Greasy patches, stray charges and an open loop: designing a minibinder against a HigA family antidote protein

Some binding sites ask for one thing. This one asks for several at once. The target is a HigA family addiction module antidote protein from Puniceicoccaceae, and the chosen site lies mostly on its helices, with a few loops around them. Exposed greasy side chains (phenylalanine, methionine, isoleucine, leucine, tyrosine) sit among acids and an arginine, and one loop offers bare backbone groups that want hydrogen-bonding partners. A binder has to cover the greasy parts without stranding the charges. Everything below, structures and outcomes alike, is computed; nothing has been measured.

The target sequence is: MTHKTHLPIDPPGTILLEEYLEPMGLTQKEVAEATGIAYVRFNEIIKGKRRINAEYSIRLGRYFGQHESFWQQMQADTDLRRIQAEKGPQIAREVRPARELASAR

The starting binder, an 83-residue minibinder, is: SIKEKLKETLEAIEKSEDAGSAPYSIVAIHLRNALDRIDEGKPAISEFGKEAFKARLEKLEKIVPNTEVGKKLKELIEMLDKQ

Predicted starting complex, target first:
Amino acid sequence: MTHKTHLPIDPPGTILLEEYLEPMGLTQKEVAEATGIAYVRFNEIIKGKRRINAEYSIRLGRYFGQHESFWQQMQADTDLRRIQAEKGPQIAREVRPARELASAR
Amino acid sequence: SIKEKLKETLEAIEKSEDAGSAPYSIVAIHLRNALDRIDEGKPAISEFGKEAFKARLEKLEKIVPNTEVGKKLKELIEMLDKQ
Repeated sequence: MTHKTHLPIDPPGTILLEEYLEPMGLTQKEVAEATGIAYVRFNEIIKGKRRINAEYSIRLGRYFGQHESFWQQMQADTDLRRIQAEKGPQIAREVRPARELASAR
Repeated sequence: SIKEKLKETLEAIEKSEDAGSAPYSIVAIHLRNALDRIDEGKPAISEFGKEAFKARLEKLEKIVPNTEVGKKLKELIEMLDKQ
């Protein structure tokens, strides 16, 4: 049985590194320079230490030919999956849909 | 027609019991990106993004080849290969 040890949720930095930079033969330094993102901040994005905000999403989307929201959506997906894994059942117990509450009255 | 196939594939993914899993959600993000680009008057996929897009479609298709999602993915991959 084999599995990837570093991709349980597919963080956006991992996707960026493994699916874009590595297959295209691009270095982090080259992409940071081309996108205008400081190298230290770009490296932090790759390592998962810095979230992709709207500005970074616009810069990365323009560089890779993606809609400006693409990377921000990848970031939001990761955030949502992490919180669902950590707190999903608790939140489901605590919060009822408004439509159900209205119907029950 | 590519727009219609993208929409059909996205719908199939969203209806799947596994829609919340990373393989499905990542493909959904790619499909939404392509649809958003078309709505802006751009080609669905940029030349830079084409191989990453195809790789994600193929990865999911290999996982679920005999499902509605898998069939739609195969059709989409074939359309991309013809261009």

In the starting model, the binder's helix 2 runs along the target's F70, M74 and D77, with I26, I29, H30 and N33 facing that surface. The loop before it reaches the target's R81 through the backbones of G20 and S21. Helix 3 brings F48 to the target's M24 and F64, A52 to Y20, and R56 to the acids D10 and E19. Each mutant below is compared with the reference, meaning the best design so far.

The first mutant carries D36->N. D36 is on the binder's helix 2 and lies against the target's H67. If the binder undergoes this swap, its complex with the target is predicted to form more readily, so N36 enters the reference. The new side chain still rests against H67. Since the contact is unchanged, the likely difference is the charge: a neutral amide may be easier to bury here than an acid.

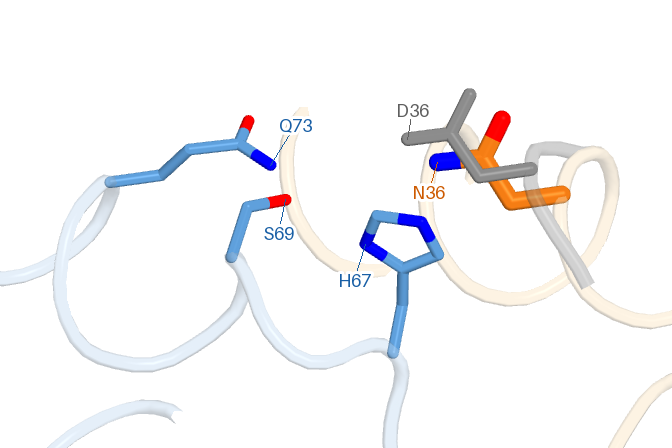
D36->N on the binder, shown with the target's H67, S69 and Q73; the old side chain is gray, the new one orange and the target's residues blue. Each close-up shows one of several predicted models, with close polar atoms joined by dashes; the text counts only contacts that most of the models share.

Next come three swaps together: A22->W, P23->Q and S46->Y. A22 touches the target's R81, P23 has no lasting contact, and S46, in a loop, hydrogen-bonds to the backbone of F64 and G65. With all three in place, the binder is predicted to underperform the reference, which stays as it was. Yet W22 reaches I9, D10, I15 and R81, Q23 touches L7, and Y46 lies against F64 and G65. What disappears is S46's hydrogen bonding to the loop, a plausible cost, though the trio can't be untangled.

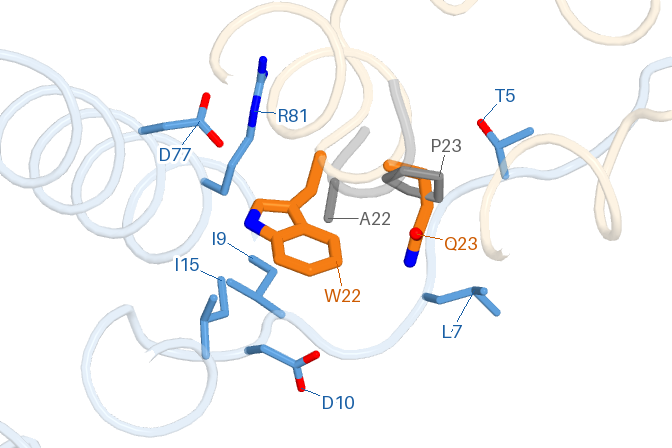
A22->W and P23->Q on the binder, near target residues including L7, I9, D10, I15 and R81.

I26->A trims a helix 2 side chain that sits against the target's D10 and M74. This variant behaves, in the predictions, as a compromised binder, and I26 is kept. A26 makes only slight contact with M74 and D77. Neighbors shift a little: A22 meets I9, and K59 forms a salt bridge with D10. The simplest inference is that alanine is too small to replace the greasy surface isoleucine provides.

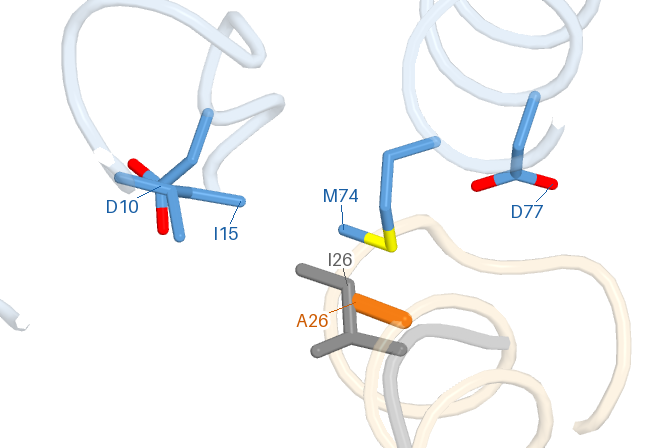
I26->A on the binder, with the target's D10, I15, M74 and D77.

Another trio follows on helix 2: I29->L, N33->Q and R37->E. I29 covers F70, Q73, M74 and D77 of the target. N33 touches Q66 and F70 and hydrogen-bonds to the backbone of H67, while R37 hydrogen-bonds to the backbone of G65. If the binder undergoes these swaps, its complex is expected to form less readily, and the reference stands. The model does not place the new side chains reliably enough to read their contacts, so the cause stays open, as does the share of each swap.

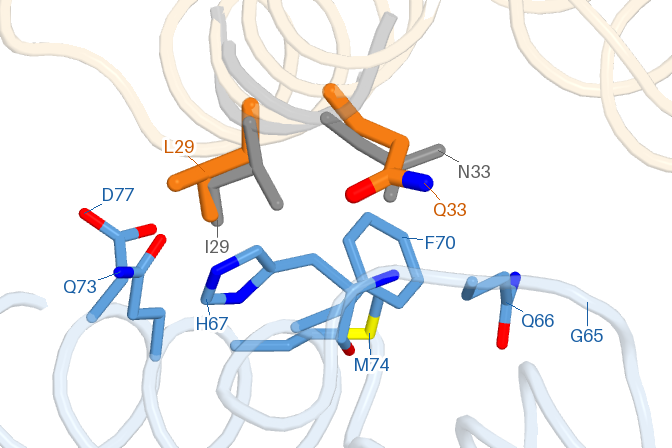
I29->L and N33->Q on the binder, beside target residues including Q66, H67, F70, M74 and D77.

The next mutant combines D18->Q, R37->L and R56->K. D18 only grazes the target's T5, R37 holds the backbone of G65, and R56 bridges to both D10 and E19. With these in place, the binder is predicted to underperform the reference, and none is carried forward. Q18 finds no lasting contact, and L37 lies against Q66 and H67 but has no means of bonding to the G65 backbone. K56 keeps E19 and loses D10. Losing polar partners at 37 and 56 may well matter, but the bundle doesn't say which loss counts.

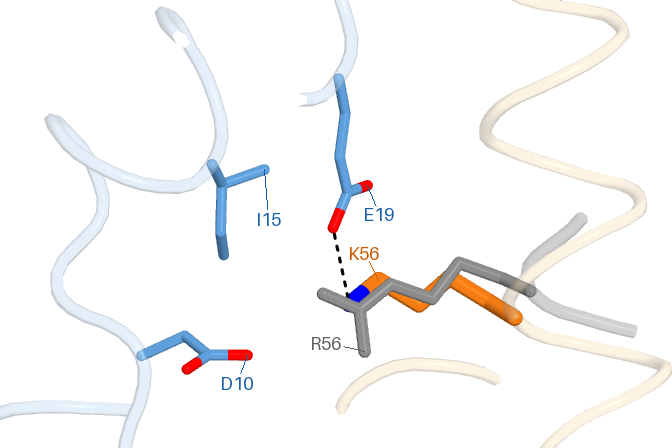
R56->K on the binder, facing the target's D10, I15 and E19.

E40->K reverses a charge near the far end of helix 2, where E40 makes slight contact with the target's H67. The variant behaves as a compromised binder by prediction, so E40 stays. K40 touches H67 just as lightly, while A52 and R56 gain contact with E19. The contacts don't account for the drop; one possibility is that a positive charge suits the neighborhood of a histidine less well than a negative one.

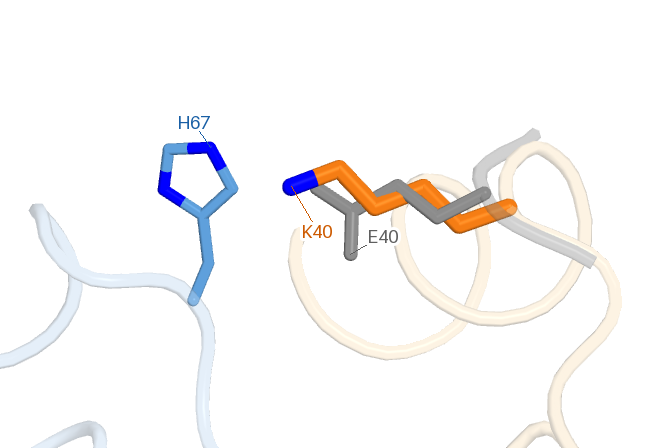
E40->K on the binder, next to the target's H67.

F53->Y is a swap on helix 3 at a residue with no lasting contact with the target. If the binder undergoes it, the complex is predicted to form more readily, and Y53 joins the reference. Y53 makes no lasting contact either. Elsewhere, I26 now meets the target's I15, H30 meets M74, and E40 hydrogen-bonds to H67. Why a distant hydroxyl would bring this about isn't something the contacts explain.

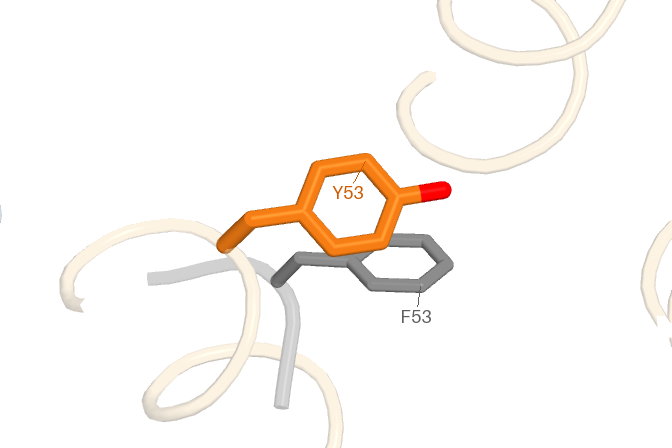
F53->Y on the binder, a position with no target residue close enough to be drawn.

Then I26->V, N33->D and R37->Q arrive together. I26 now sits against the target's D10, I15 and M74; N33 has its contacts with Q66, F70 and the H67 backbone; R37 bonds to the G65 backbone and touches Q66. With these swaps, the binder is predicted to underperform the reference, which is unchanged. V26 loses D10, D33 keeps all of N33's contacts, and Q37 keeps the backbone bond but not Q66. N36 and E40 both let go of H67. The frayed contacts around that histidine fit the result, without singling out a swap.

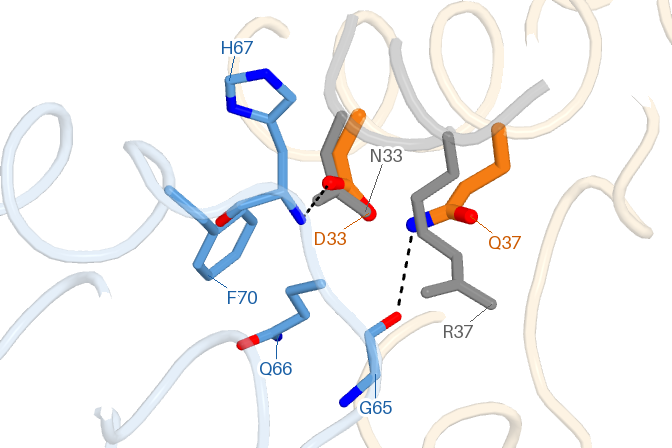
N33->D and R37->Q on the binder, around the target's G65, Q66, H67 and F70.

The next mutant holds S21->Y, H30->M and A52->S. S21 bonds through its backbone to the target's R81, H30 lies against F70 and M74, and A52 touches Y20. This variant behaves as a badly compromised binder in the predictions, far below the reference, and all three are dropped. M30 keeps both of H30's contacts, and S52 even adds a hydrogen bond to E19. Y21, however, trades R81 for K4 and L7, and S25 loses its own bond to R81. That loosened grip on the arginine is a reasonable suspect, though the swaps were never separated.

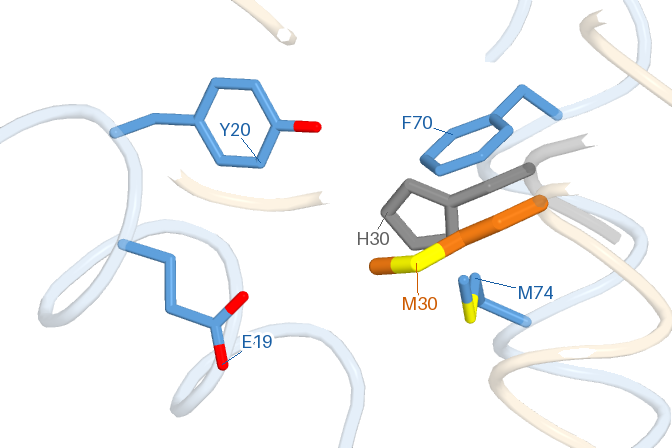
H30->M on the binder, by the target's E19, Y20, F70 and M74.

N33->S shortens the side chain that touches the target's Q66 and F70 and bonds to the backbone of H67. If the binder undergoes this swap, its complex is predicted to form more readily, and S33 becomes part of the reference. S33 keeps the bond to H67's backbone and the contact with F70, giving up only Q66. R37 gains H67, while H30 loses M74. A small, neutral, polar side chain seems to be enough here.

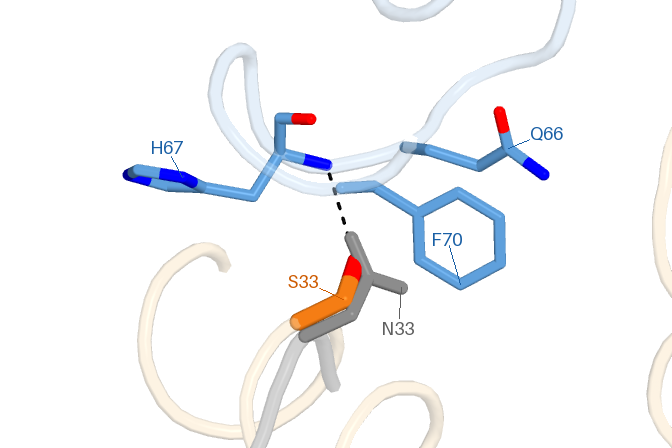
N33->S on the binder, with the target's Q66, H67 and F70.

H30->Y changes a residue that, in the current reference, touches only the target's F70. With Y30 in place, the binder is predicted to outbind the reference, and the swap is kept. Y30 lies against F70 and M74 and hydrogen-bonds to Y20. A larger aromatic ring with a hydroxyl plausibly suits a spot lined by both greasy and polar groups.

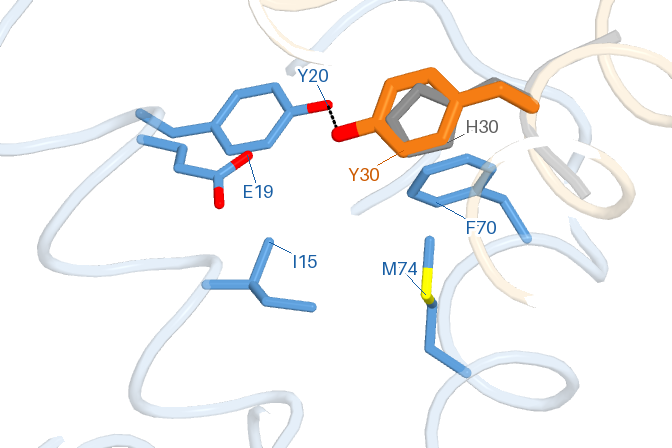
H30->Y on the binder, among the target's I15, E19, Y20, F70 and M74.

A22->L enlarges the residue that touches the target's R81. The variant behaves as a binder predicted to be equivalent to the reference, so A22 remains. L22 reaches P8, I9 and D10 as well as R81, while I29 loses D77. The added greasy contact seems to buy little at this edge, perhaps because part of it is spent next to charged groups.

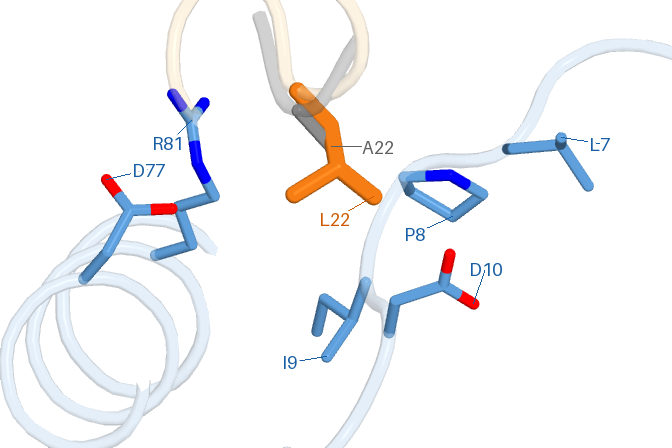
A22->L on the binder, near the target's L7, P8, I9, D10, D77 and R81.

Now G20->D, Y30->H and G49->V come together. G20 grazes the target's R81, Y30 has its contacts with Y20, F70 and M74, and G49 grazes M24 and F64. If the binder undergoes all three, its complex is predicted to form more readily, and they all enter the reference, putting histidine back at position 30. D20 bonds to R81 through its backbone, H30 keeps F70 and M74 but not the bond to Y20, and V49 lies against Y20, F64 and Q66. The greasy surface added by valine is a likely contributor, but the three can't be credited separately.

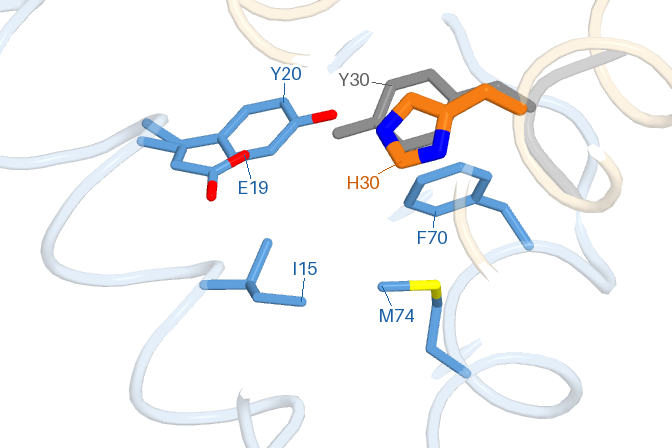
Y30->H on the binder, among the target's I15, E19, Y20, F70 and M74.

P23->L replaces a helix 2 residue resting against the target's L7. With L23 in place, the binder is predicted to match the reference, and P23 is retained. L23 has no lasting contact at all, so the touch on L7 seems to be worth little.

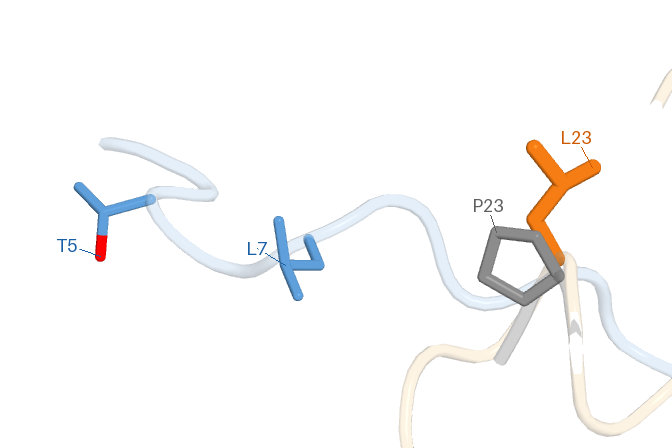
P23->L on the binder, close to the target's T5 and L7.

I63->M falls on helix 3 at a residue without lasting target contact. The variant behaves as a binder predicted to be equivalent to the reference, which keeps I63. M63 makes no lasting contact either, and one greasy side chain replacing another away from the interface would be expected to change little.

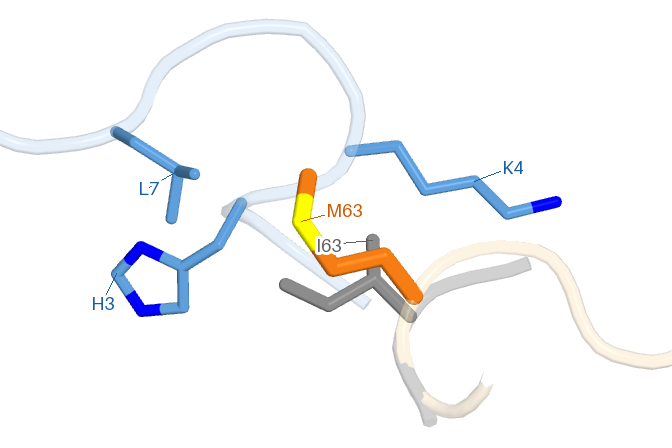
I63->M on the binder, with the target's H3, K4 and L7 nearby.

N36->Y returns to the position beside the target's H67. If the binder undergoes this swap, its complex is predicted to form as readily as before, and N36 stays. Y36 still lies against H67, but R37 no longer does. One contact may simply stand in for another.

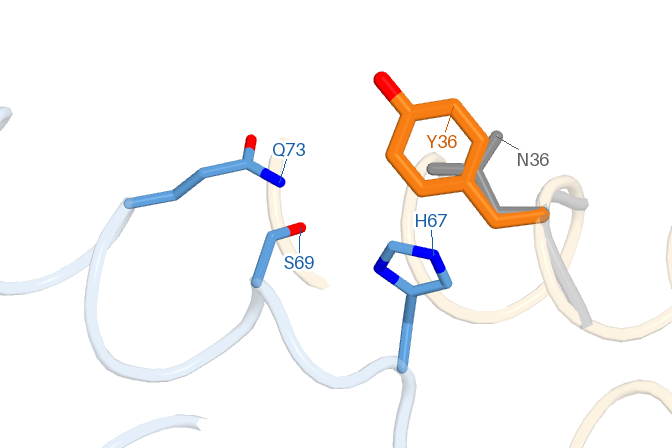
N36->Y on the binder, by the target's H67, S69 and Q73.

S33->D puts an acid where S33 touches the target's F70 and bonds to the backbone of H67. With D33 in place, the binder is predicted to underperform the reference, and S33 is kept. D33 holds both contacts and adds Q66, while Y53 gains Q66 and F70. Against that, S21 and S25 lose their bonds to R81, and N36 loses H67. As the local contacts survive, the added negative charge is the likelier problem.

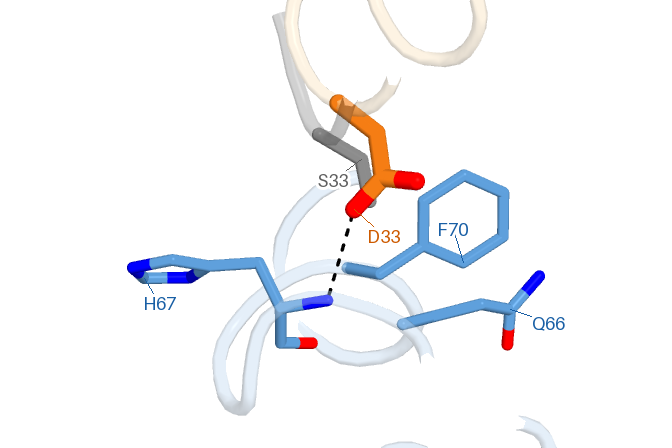
S33->D on the binder, with the target's Q66, H67 and F70.

The best design overall is therefore the one that took in D20, H30 and V49, on top of N36, Y53 and S33. It is predicted to be far better than the start: SIKEKLKETLEAIEKSEDADSAPYSIVAIHLRSALNRIDEGKPAISEFVKEAYKARLEKLEKIVPNTEVGKKLKELIEMLDKQ

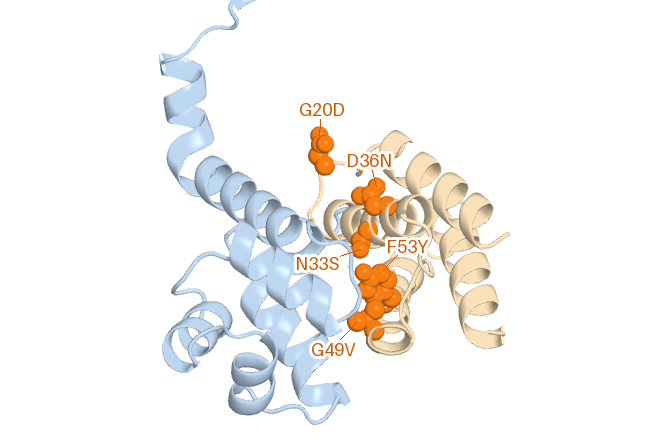
The whole final complex, with the target pale blue, the binder pale orange and the side chains that differ from the start as orange spheres.

What does this target want from a binder? The predictions favor a greasy stripe on helix 2. Position 26 needs a side chain larger than alanine, and isoleucine at 29 covers F70 and M74, though its only replacement came in a bundle. Position 30 favors an aromatic: tyrosine beats histidine when tested alone, yet histidine serves in the best design. Position 33 wants something small, polar and neutral that can bond to the backbone of H67; aspartate there is predicted to be worse. Position 36 favors a neutral side chain over an acid, with asparagine and tyrosine about equal, while 40 favors glutamate over lysine.

Around these, R37 and S46 hold the backbone of the target's loop, the stretch around 20 to 25 holds R81, and R56 bridges D10 and E19. Every mutant that altered 37, 46, 21 or 56 is predicted to be worse, but always with other swaps alongside, so leaving them alone is caution, not proof. On helix 3, F48 and V49 cover the greasy patch near F64, and tyrosine is favored at 53 for reasons the contacts don't show. Extra bulk at 22 or 23 isn't worth chasing: it adds contacts at best, and no predicted gain.